# Recognizing a helical face of a DinB family protein

A surface that mixes carboxylates and amides with small hydrophobic patches poses a chemical problem: a binder must cover the nonpolar parts while repaying the polar groups for the water they lose. Here the surface belongs to a DinB family protein from Cytophagales, and the binder is a nanobody (VHH).

Target sequence: MSIHQSALRLLDQLEETIAQLGPNNFSQAIPTLSNATIGQHVRHTLEFFLCLIASSKTSEVNYDNRLHDKTMENDLQLALRTIHDIRAFLKNQREDFPLLLEANYAIDEDELIQIPSSYHRELAYNIEHAIHHMALIKVGVKIAFPHVELPVHFGVASSTVRFQQQQA

Starting nanobody: QLQLVESGGGLVQAGGSLRLSCTASGRIFSMGWFRQGPGKEREFVARIFWKVGTTYYADSVKGRFTISRDNAKNTLYLQMNSLKSEDTAVYYCAAQPEPVSFSDESNLSWGKGTRVTVSS

The predicted pose of the binder on its target:
Amino acid sequence: MSIHQSALRLLDQLEETIAQLGPNNFSQAIPTLSNATIGQHVRHTLEFFLCLIASSKTSEVNYDNRLHDKTMENDLQLALRTIHDIRAFLKNQREDFPLLLEANYAIDEDELIQIPSSYHRELAYNIEHAIHHMALIKVGVKIAFPHVELPVHFGVASSTVRFQQQQA
Amino acid sequence: QLQLVESGGGLVQAGGSLRLSCTASGRIFSMGWFRQGPGKEREFVARIFWKVGTTYYADSVKGRFTISRDNAKNTLYLQMNSLKSEDTAVYYCAAQPEPVSFSDESNLSWGKGTRVTVSS
Repeated sequence: MSIHQSALRLLDQLEETIAQLGPNNFSQAIPTLSNATIGQHVRHTLEFFLCLIASSKTSEVNYDNRLHDKTMENDLQLALRTIHDIRAFLKNQREDFPLLLEANYAIDEDELIQIPSSYHRELAYNIEHAIHHMALIKVGVKIAFPHVELPVHFGVASSTVRFQQQQA
Repeated sequence: QLQLVESGGGLVQAGGSLRLSCTASGRIFSMGWFRQGPGKEREFVARIFWKVGTTYYADSVKGRFTISRDNAKNTLYLQMNSLKSEDTAVYYCAAQPEPVSFSDESNLSWGKGTRVTVSS
């Protein structure tokens, strides 16, 4: 349960942050992020979760083979609905299941490898992937949209939050 | 918990208008309106982020309802126009003092509700 709670906490933080932006700011280029947008980082985060969810039917996951539909990065309402759909899946799919991770680590050629994995292992990876993008979202929001209120511990791993609370 | 005081409910004819108010005691991150019709689950109506002013509406009320706030009075409003019989419900003011999940009702402070009845 704690791994699902960690993912849900991050998704809740993401939702509460981007909902404040409104559609124009969601798609605004931010120079300090090499002209990336908040929407682009959100799309990358959510597409990985969607890939994982789809694997529940196929028993395979390939994050390089996700749909690269850029509609979401420019559609805040779609991004918010997608977060709700992912949260619904995470609340209902609690049991682990085996997966094959299909990946290509070569830069200049298509060499797919298959790695035995599991739903819980890939959810842990999705959490770390989300933390990475949320760190960049945090930087972009603080610089470009200073009136947006970030949740306490936005994009901070649960273990880091627990460590900080013990030192208080 | 925030103290929330709603007002403005009543009986109105279909096609009419009402304005609901809710005064809050304390810090607000966001506020919103929910409603519960006869025999139905409580449902989201509208939300406003207090500082930035960004608003969200349920599809069933878009274009007819307007949420707004008055920062000086710490007061939330819901202007309801073109009312329909399906808008009949108890309307609840809800407040979120901190940026935690809005969809988790335990994170919200709730008013007692104000009844809106839309007659034909």

All structures and binding effects here are inferred by computation, not observed. Numbering runs sequentially along each chain and follows no antibody scheme. Each design makes substitutions in the reference, the best binder so far.

## F49L

Binder Phe49 rests against Ala19 on a target helix. The model suggests that F49L leaves affinity far lower than before. No reliable pose emerges, so the new contacts are unknown, but leucine may lack the reach and flat face needed to cover this patch.

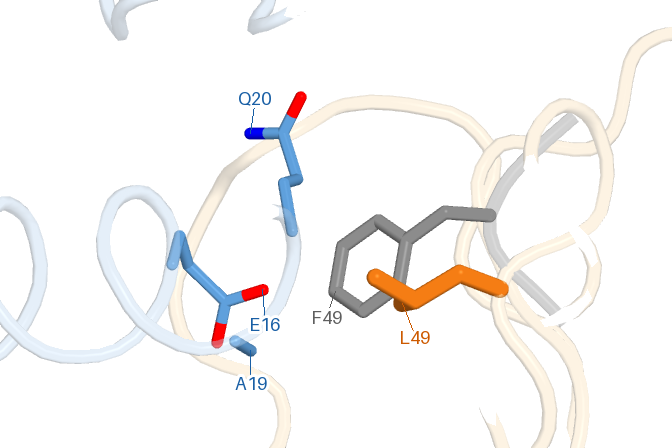
F49L, with the old side chain in gray, the new in orange, and target Glu16, Ala19 and Gln20 in blue. Here and below, any dashes link polar atoms that lie close in one sampled model; the description keeps to bonds found in a majority of the models.

## F49Y

F49Y adds a hydroxyl to the same ring over target Ala19. With this substitution, the target is predicted to be held more tightly. Tyr49 covers target Glu16 as well as Ala19, although binder Gln96 loses its hydrogen bond to Glu16. A ring with a polar tip probably suits this boundary between methyl group and carboxylate. This design becomes the reference.

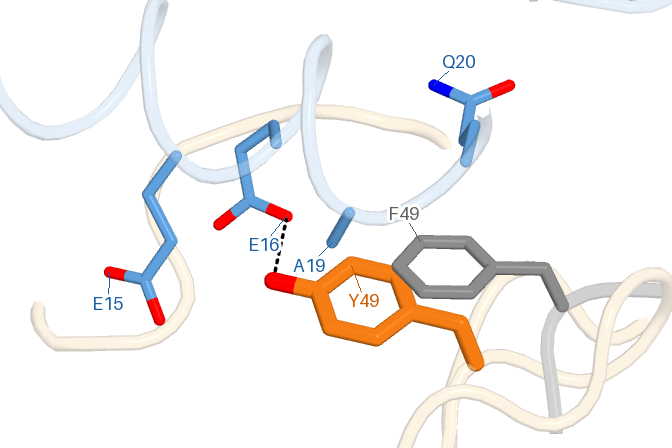
F49Y beside target Glu15, Glu16, Ala19 and Gln20.

## T54N+Y56S

Binder Thr54 touches target Ala19 and hydrogen-bonds to its backbone, while Tyr56 lies against target Leu80, Arg81 and His84. The binder with T54N+Y56S is expected to bind far less avidly than the reference. Asn54 keeps the Ala19 contacts and adds a bond to the backbone of target Leu21, but Ser56 only grazes target Glu15. Lost aromatic packing is the likelier cause, though neither substitution is tested alone.

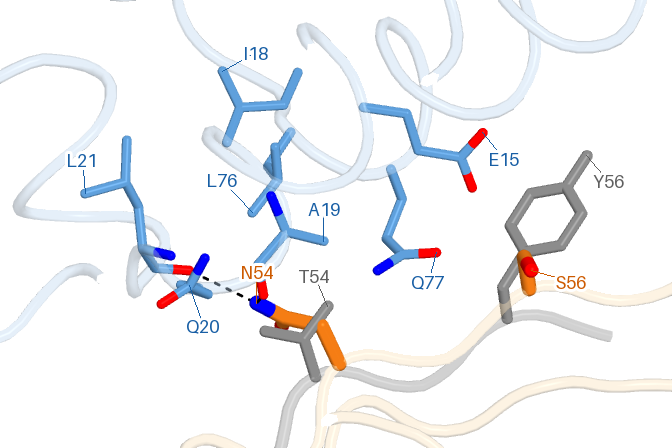
T54N+Y56S with target residues including Glu15, Ala19 and Leu21.

## F29W+Q96R

Binder Phe29 covers target Glu16 and Gln20, and Gln96 just reaches Glu16. The computed binding outlook for F29W+Q96R is strongly negative. The complex cannot be placed with confidence. Both side chains grow, so crowding near Glu16 is possible, but no contacts confirm it.

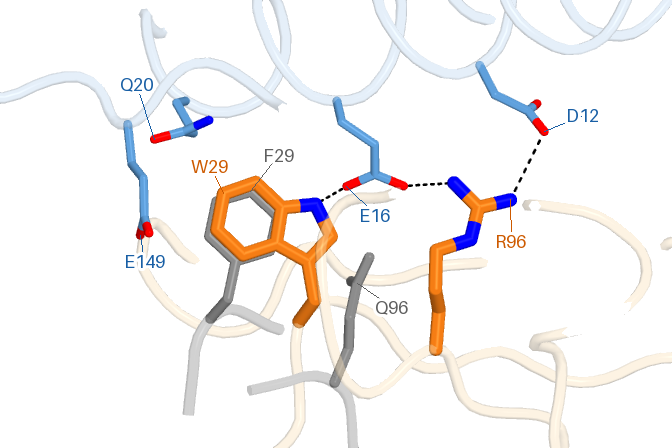
F29W+Q96R with target Asp12, Glu16, Gln20 and Glu149.

## T54W+Y56E

Binder Thr54 sits on target Ala19, and Tyr56 on the patch around target Leu80. With T54W+Y56E on the binder, predicted binding is sharply down against the reference. There is no dependable pose. Tryptophan gives up threonine's hydroxyl and adds bulk, while glutamate brings charge toward a leucine; either could be costly.

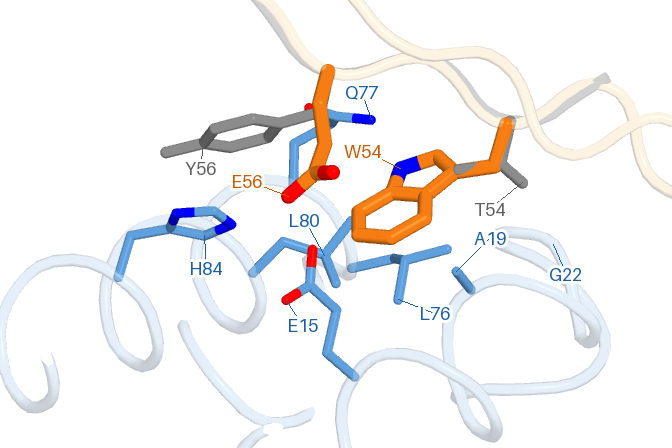
T54W+Y56E laid onto the reference pose, near target Ala19, Leu80 and His84.

## F29T+P99R

Binder Phe29 meets target Glu16 and Gln20, while Pro99 nestles against Glu149 and Pro151 in a target loop. For F29T+P99R, the modelled consequence is that binding worsens. Thr29 retains only Glu16, and Arg99 merely brushes target Val152. Salt bridges from binder Arg27 to target Glu149 and from binder Arg47 to target Glu16 disappear. New packing elsewhere apparently fails to repay these losses.

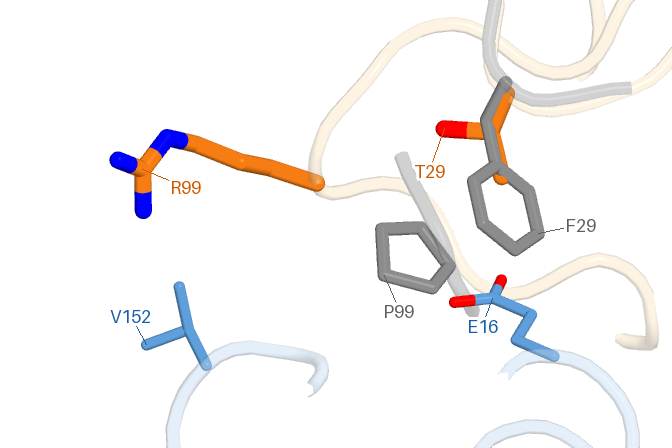
F29T+P99R near target Glu16 and Val152, with the old binder laid onto the new pose.

## R47G+P99L

Binder Arg47 forms salt bridges with target Glu15 and Glu16, and Pro99 contacts target Glu149 and Pro151. The model suggests that R47G+P99L leaves affinity much lower. No trustworthy pose results. Glycine cannot pair with the acids, and leucine releases proline's backbone constraint, so both may contribute.

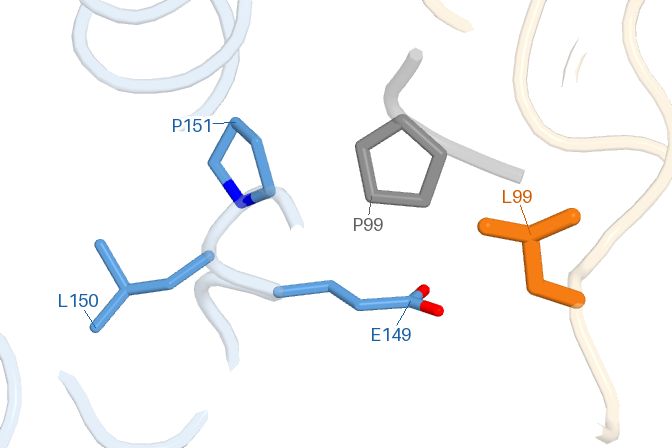
P99L laid onto the reference pose, beside target Glu149, Leu150 and Pro151.

## Y49F+F102H

Binder Tyr49 covers target Glu16 and Ala19, and Phe102 makes a backbone hydrogen bond with Glu16. Should Y49F+F102H be adopted, the target is predicted to be held far more weakly. The pose shifts: Phe49 keeps only Ala19, His102 lies against target His153 and Val161, and binder Ser101 leaves target Asp12. Undoing F49Y probably explains part of the loss, and histidine may add to it.

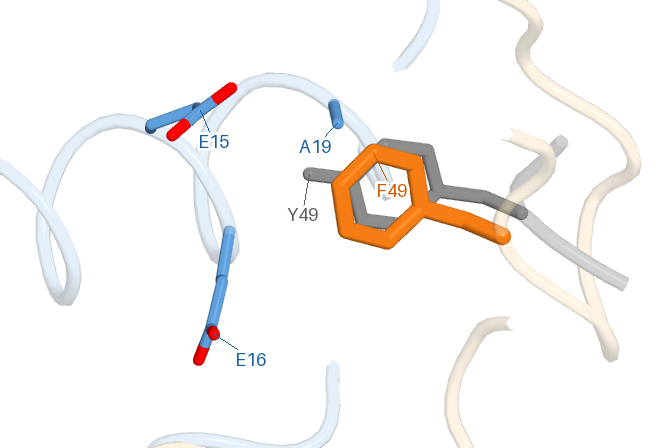
Y49F beside target Glu15, Glu16 and Ala19.

## S103T

Binder Ser103 hydrogen-bonds to target Arg87. The binder with S103T is expected to bind less avidly than the reference. Thr103 loses that bond and makes only glancing contact with target Asp12. The hydroxyl survives, so the added methyl branch may change where it can point.

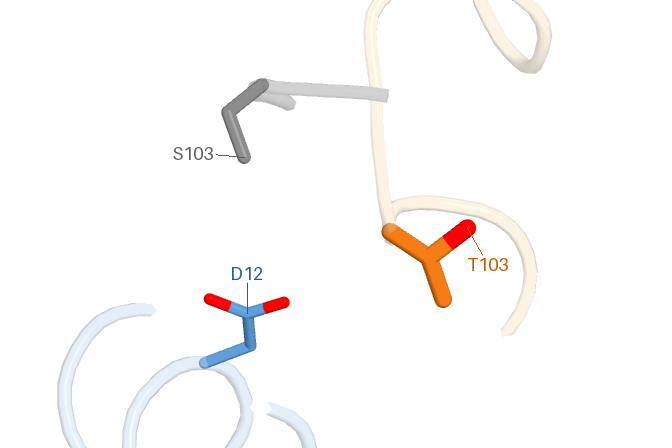
S103T near target Asp12, with the old binder laid onto the new pose.

## T54N+P99A

Binder Thr54 bonds to the backbone of target Ala19, and Pro99 spans target Glu149 and Pro151. The computed outlook for T54N+P99A is negative. Asn54 bonds to the target backbone from Ala19 through Leu21, but Ala99 retains only Pro151, and binder Arg47 loses its salt bridge to target Glu15. The extra hydrogen bonds may gain little because they replace bonds to water.

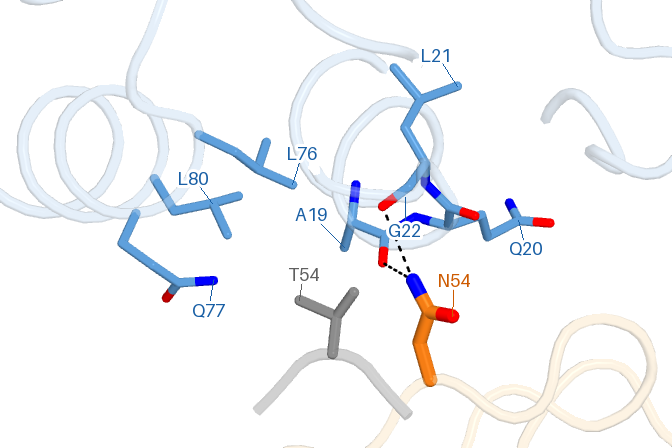
T54N with target residues including Ala19, Gln20 and Leu21.

## P99L+S101F

Binder Pro99 rests on target Glu149 and Pro151, while Ser101 touches and hydrogen-bonds to target Asp12. With P99L+S101F, predicted binding falls far below the reference. No convincing pose is found. Larger hydrophobic groups may distort this binder loop and leave Asp12 without a polar partner.

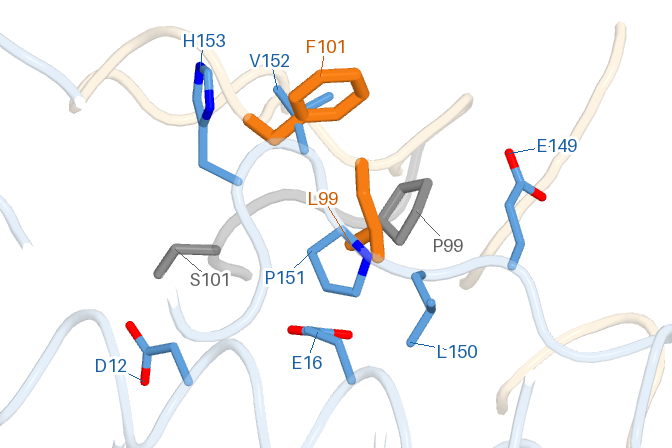
P99L+S101F laid onto the reference pose, near target Asp12, Glu16, Glu149 and Pro151.

## E98S+V100S

Binder Glu98 and Val100 make only marginal contact, with target Glu149 and Glu16 respectively. For E98S+V100S, the modelled consequence is that binding improves. Ser98 remains peripheral, but Ser100 makes a backbone hydrogen bond with Glu16, and binder Gln96 regains its own bond to that residue. Relief of repulsion between acids and a better polar fit are both plausible. Both substitutions pass into the new reference.

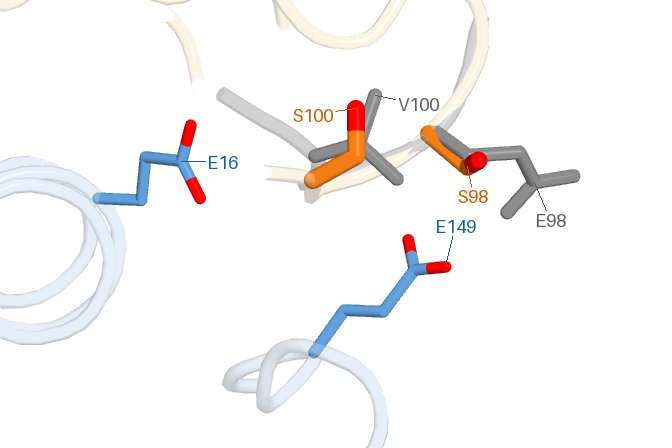
E98S+V100S beside target Glu16 and Glu149.

## S30F+S103Y

Binder Ser30 has no persistent target contact, and Ser103 now hydrogen-bonds to target Asp12. The model suggests that S30F+S103Y leaves affinity higher than before. Tyr103 settles against target Met1, His153, Ser158 and Val161 and bonds to the Ser158 backbone, whereas Phe30 only skims target Glu16. Binder Ser100 also gains bonds to target Gln13 and Glu16. The contacts point toward tyrosine, although its effect is not isolated. This design becomes the reference.

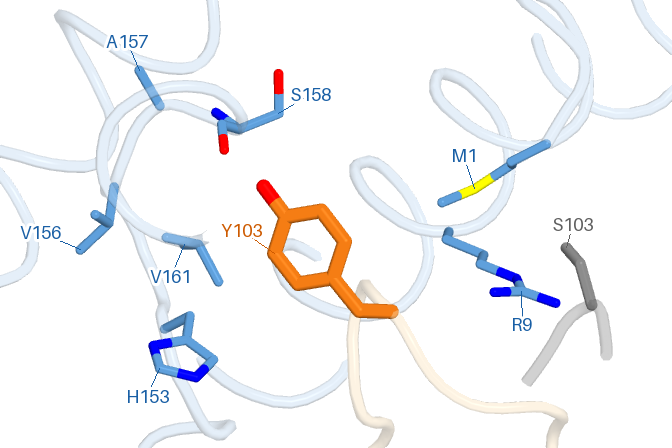
S103Y among target Met1, His153, Ser158 and Val161, with the old binder laid onto the new pose.

## Q96K

Binder Gln96 hydrogen-bonds to target Glu16. Should Q96K be adopted, the target is predicted to be held more weakly. Lys96 forms a salt bridge with Glu16, but binder Ser100 loses its backbone bond with target Gln13, and binder Phe102 leaves target Ser6 and Leu10. The charge pair seems to come at the expense of the neighboring loop's fit.

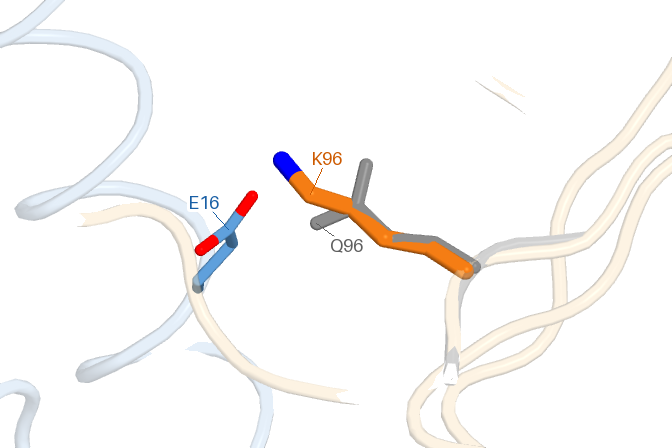
Q96K beside target Glu16.

## P99A+Y103W

Binder Pro99 now lies along target Glu149, Leu150 and Pro151, and Tyr103 occupies the patch around target Ser158. The binder with P99A+Y103W is expected to bind far less avidly than the reference. Ala99 gains a backbone bond with Glu149 but loses Leu150, while Trp103 moves to target Asp12, Glu15 and Glu16. The indole may not fit tyrosine's site, and losing proline may let the loop rearrange.

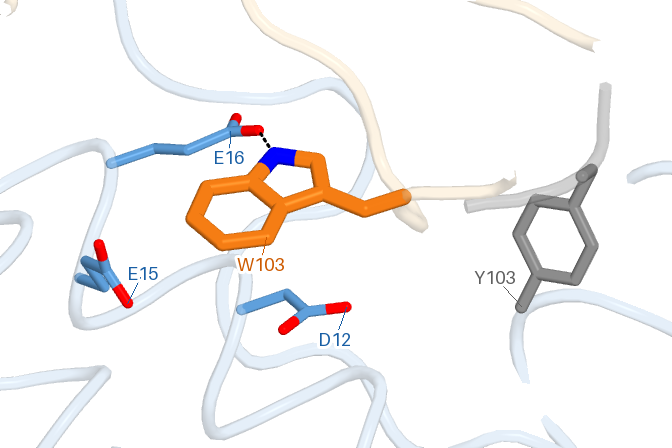
Y103W near target Asp12, Glu15 and Glu16, with the old binder laid onto the new pose.

## Q96T

Q96T shortens the binder side chain that hydrogen-bonds to target Glu16. Predicted binding is steeply down against the reference. Thr96 makes no lasting target contact, and binder Phe29 and Tyr49 both lose their packing against Glu16. Taken with Q96K, this suggests that glutamine's reach and neutral amide serve Glu16 without disturbing nearby contacts.

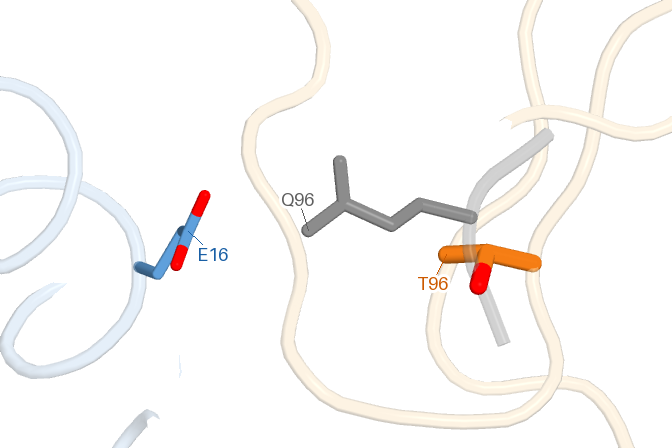
Q96T with target Glu16.

## P99A+S100L

Binder Pro99 lines the target loop from Glu149 to Pro151, while Ser100 bonds with target Gln13 and Glu16. For P99A+S100L, the modelled consequence is that binding worsens greatly. Ala99 again loses target Leu150, Leu100 keeps only a backbone bond with Glu16, and binder Phe102 loses target Met1, Ser6 and Arg9. The missing hydroxyl and a looser backbone may together unseat the loop.

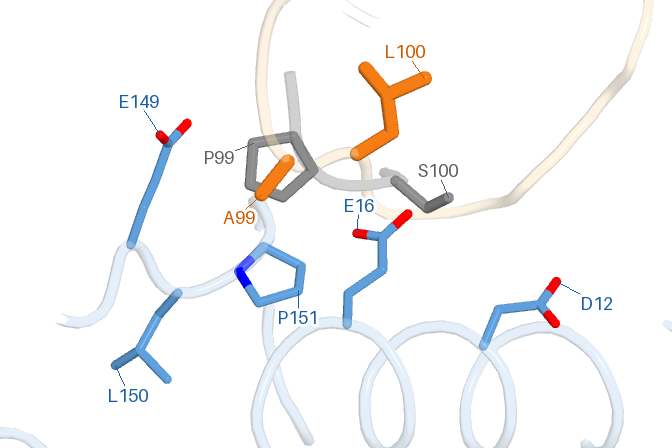
P99A+S100L with target Asp12, Glu16, Glu149, Leu150 and Pro151.

## What the target asks of a binder

The best design carries S30F+F49Y+E98S+V100S+S103Y. It is predicted to bind far better than the starting nanobody, with a confidently modelled interface.

Final sequence: QLQLVESGGGLVQAGGSLRLSCTASGRIFFMGWFRQGPGKEREFVARIYWKVGTTYYADSVKGRFTISRDNAKNTLYLQMNSLKSEDTAVYYCAAQPSPSSFYDESNLSWGKGTRVTVSS

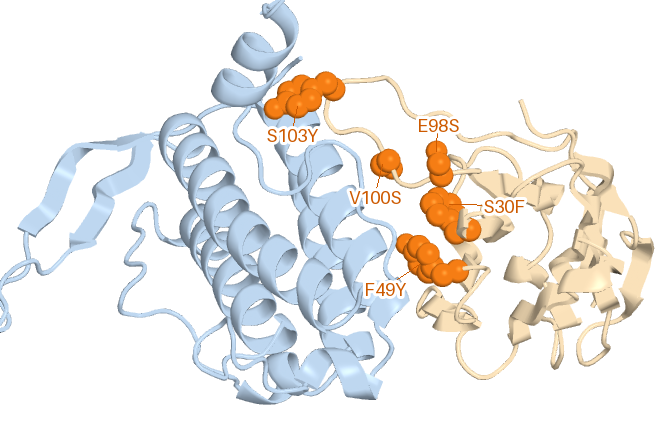
The whole final complex, with the target in pale blue, the binder in pale orange and side chains that differ from the start as orange spheres.

The predictions favor well-placed polar partners for the target's acidic helix: binder Gln96 and Ser100 for target Glu16, and binder Arg47 and Tyr49 for target Glu15. Further salt bridges join binder Arg27, Asp59 and Glu105 to target Glu149, Arg81 and Arg9, respectively.

Around these, the predictions favor rings. Binder Phe29 covers target Gln20, Tyr49 covers target Ala19, and Tyr56 covers target Leu80. Binder Pro99 follows the target loop at Pro151, Phe102 meets target Ser6 and Leu10, and Tyr103 combines packing with a hydrogen bond at target Ser158. The evidence is most direct for Tyr49 and Gln96, which are compared through single substitutions; the other preferences rest on paired changes or contacts alone.

The predictions disfavor designs that trade these rings for small side chains, replace Pro99, or put bulky hydrophobic groups at binder positions 54, 100 or 101. An added salt bridge or hydrogen bond appears worthwhile only when the surrounding fit survives.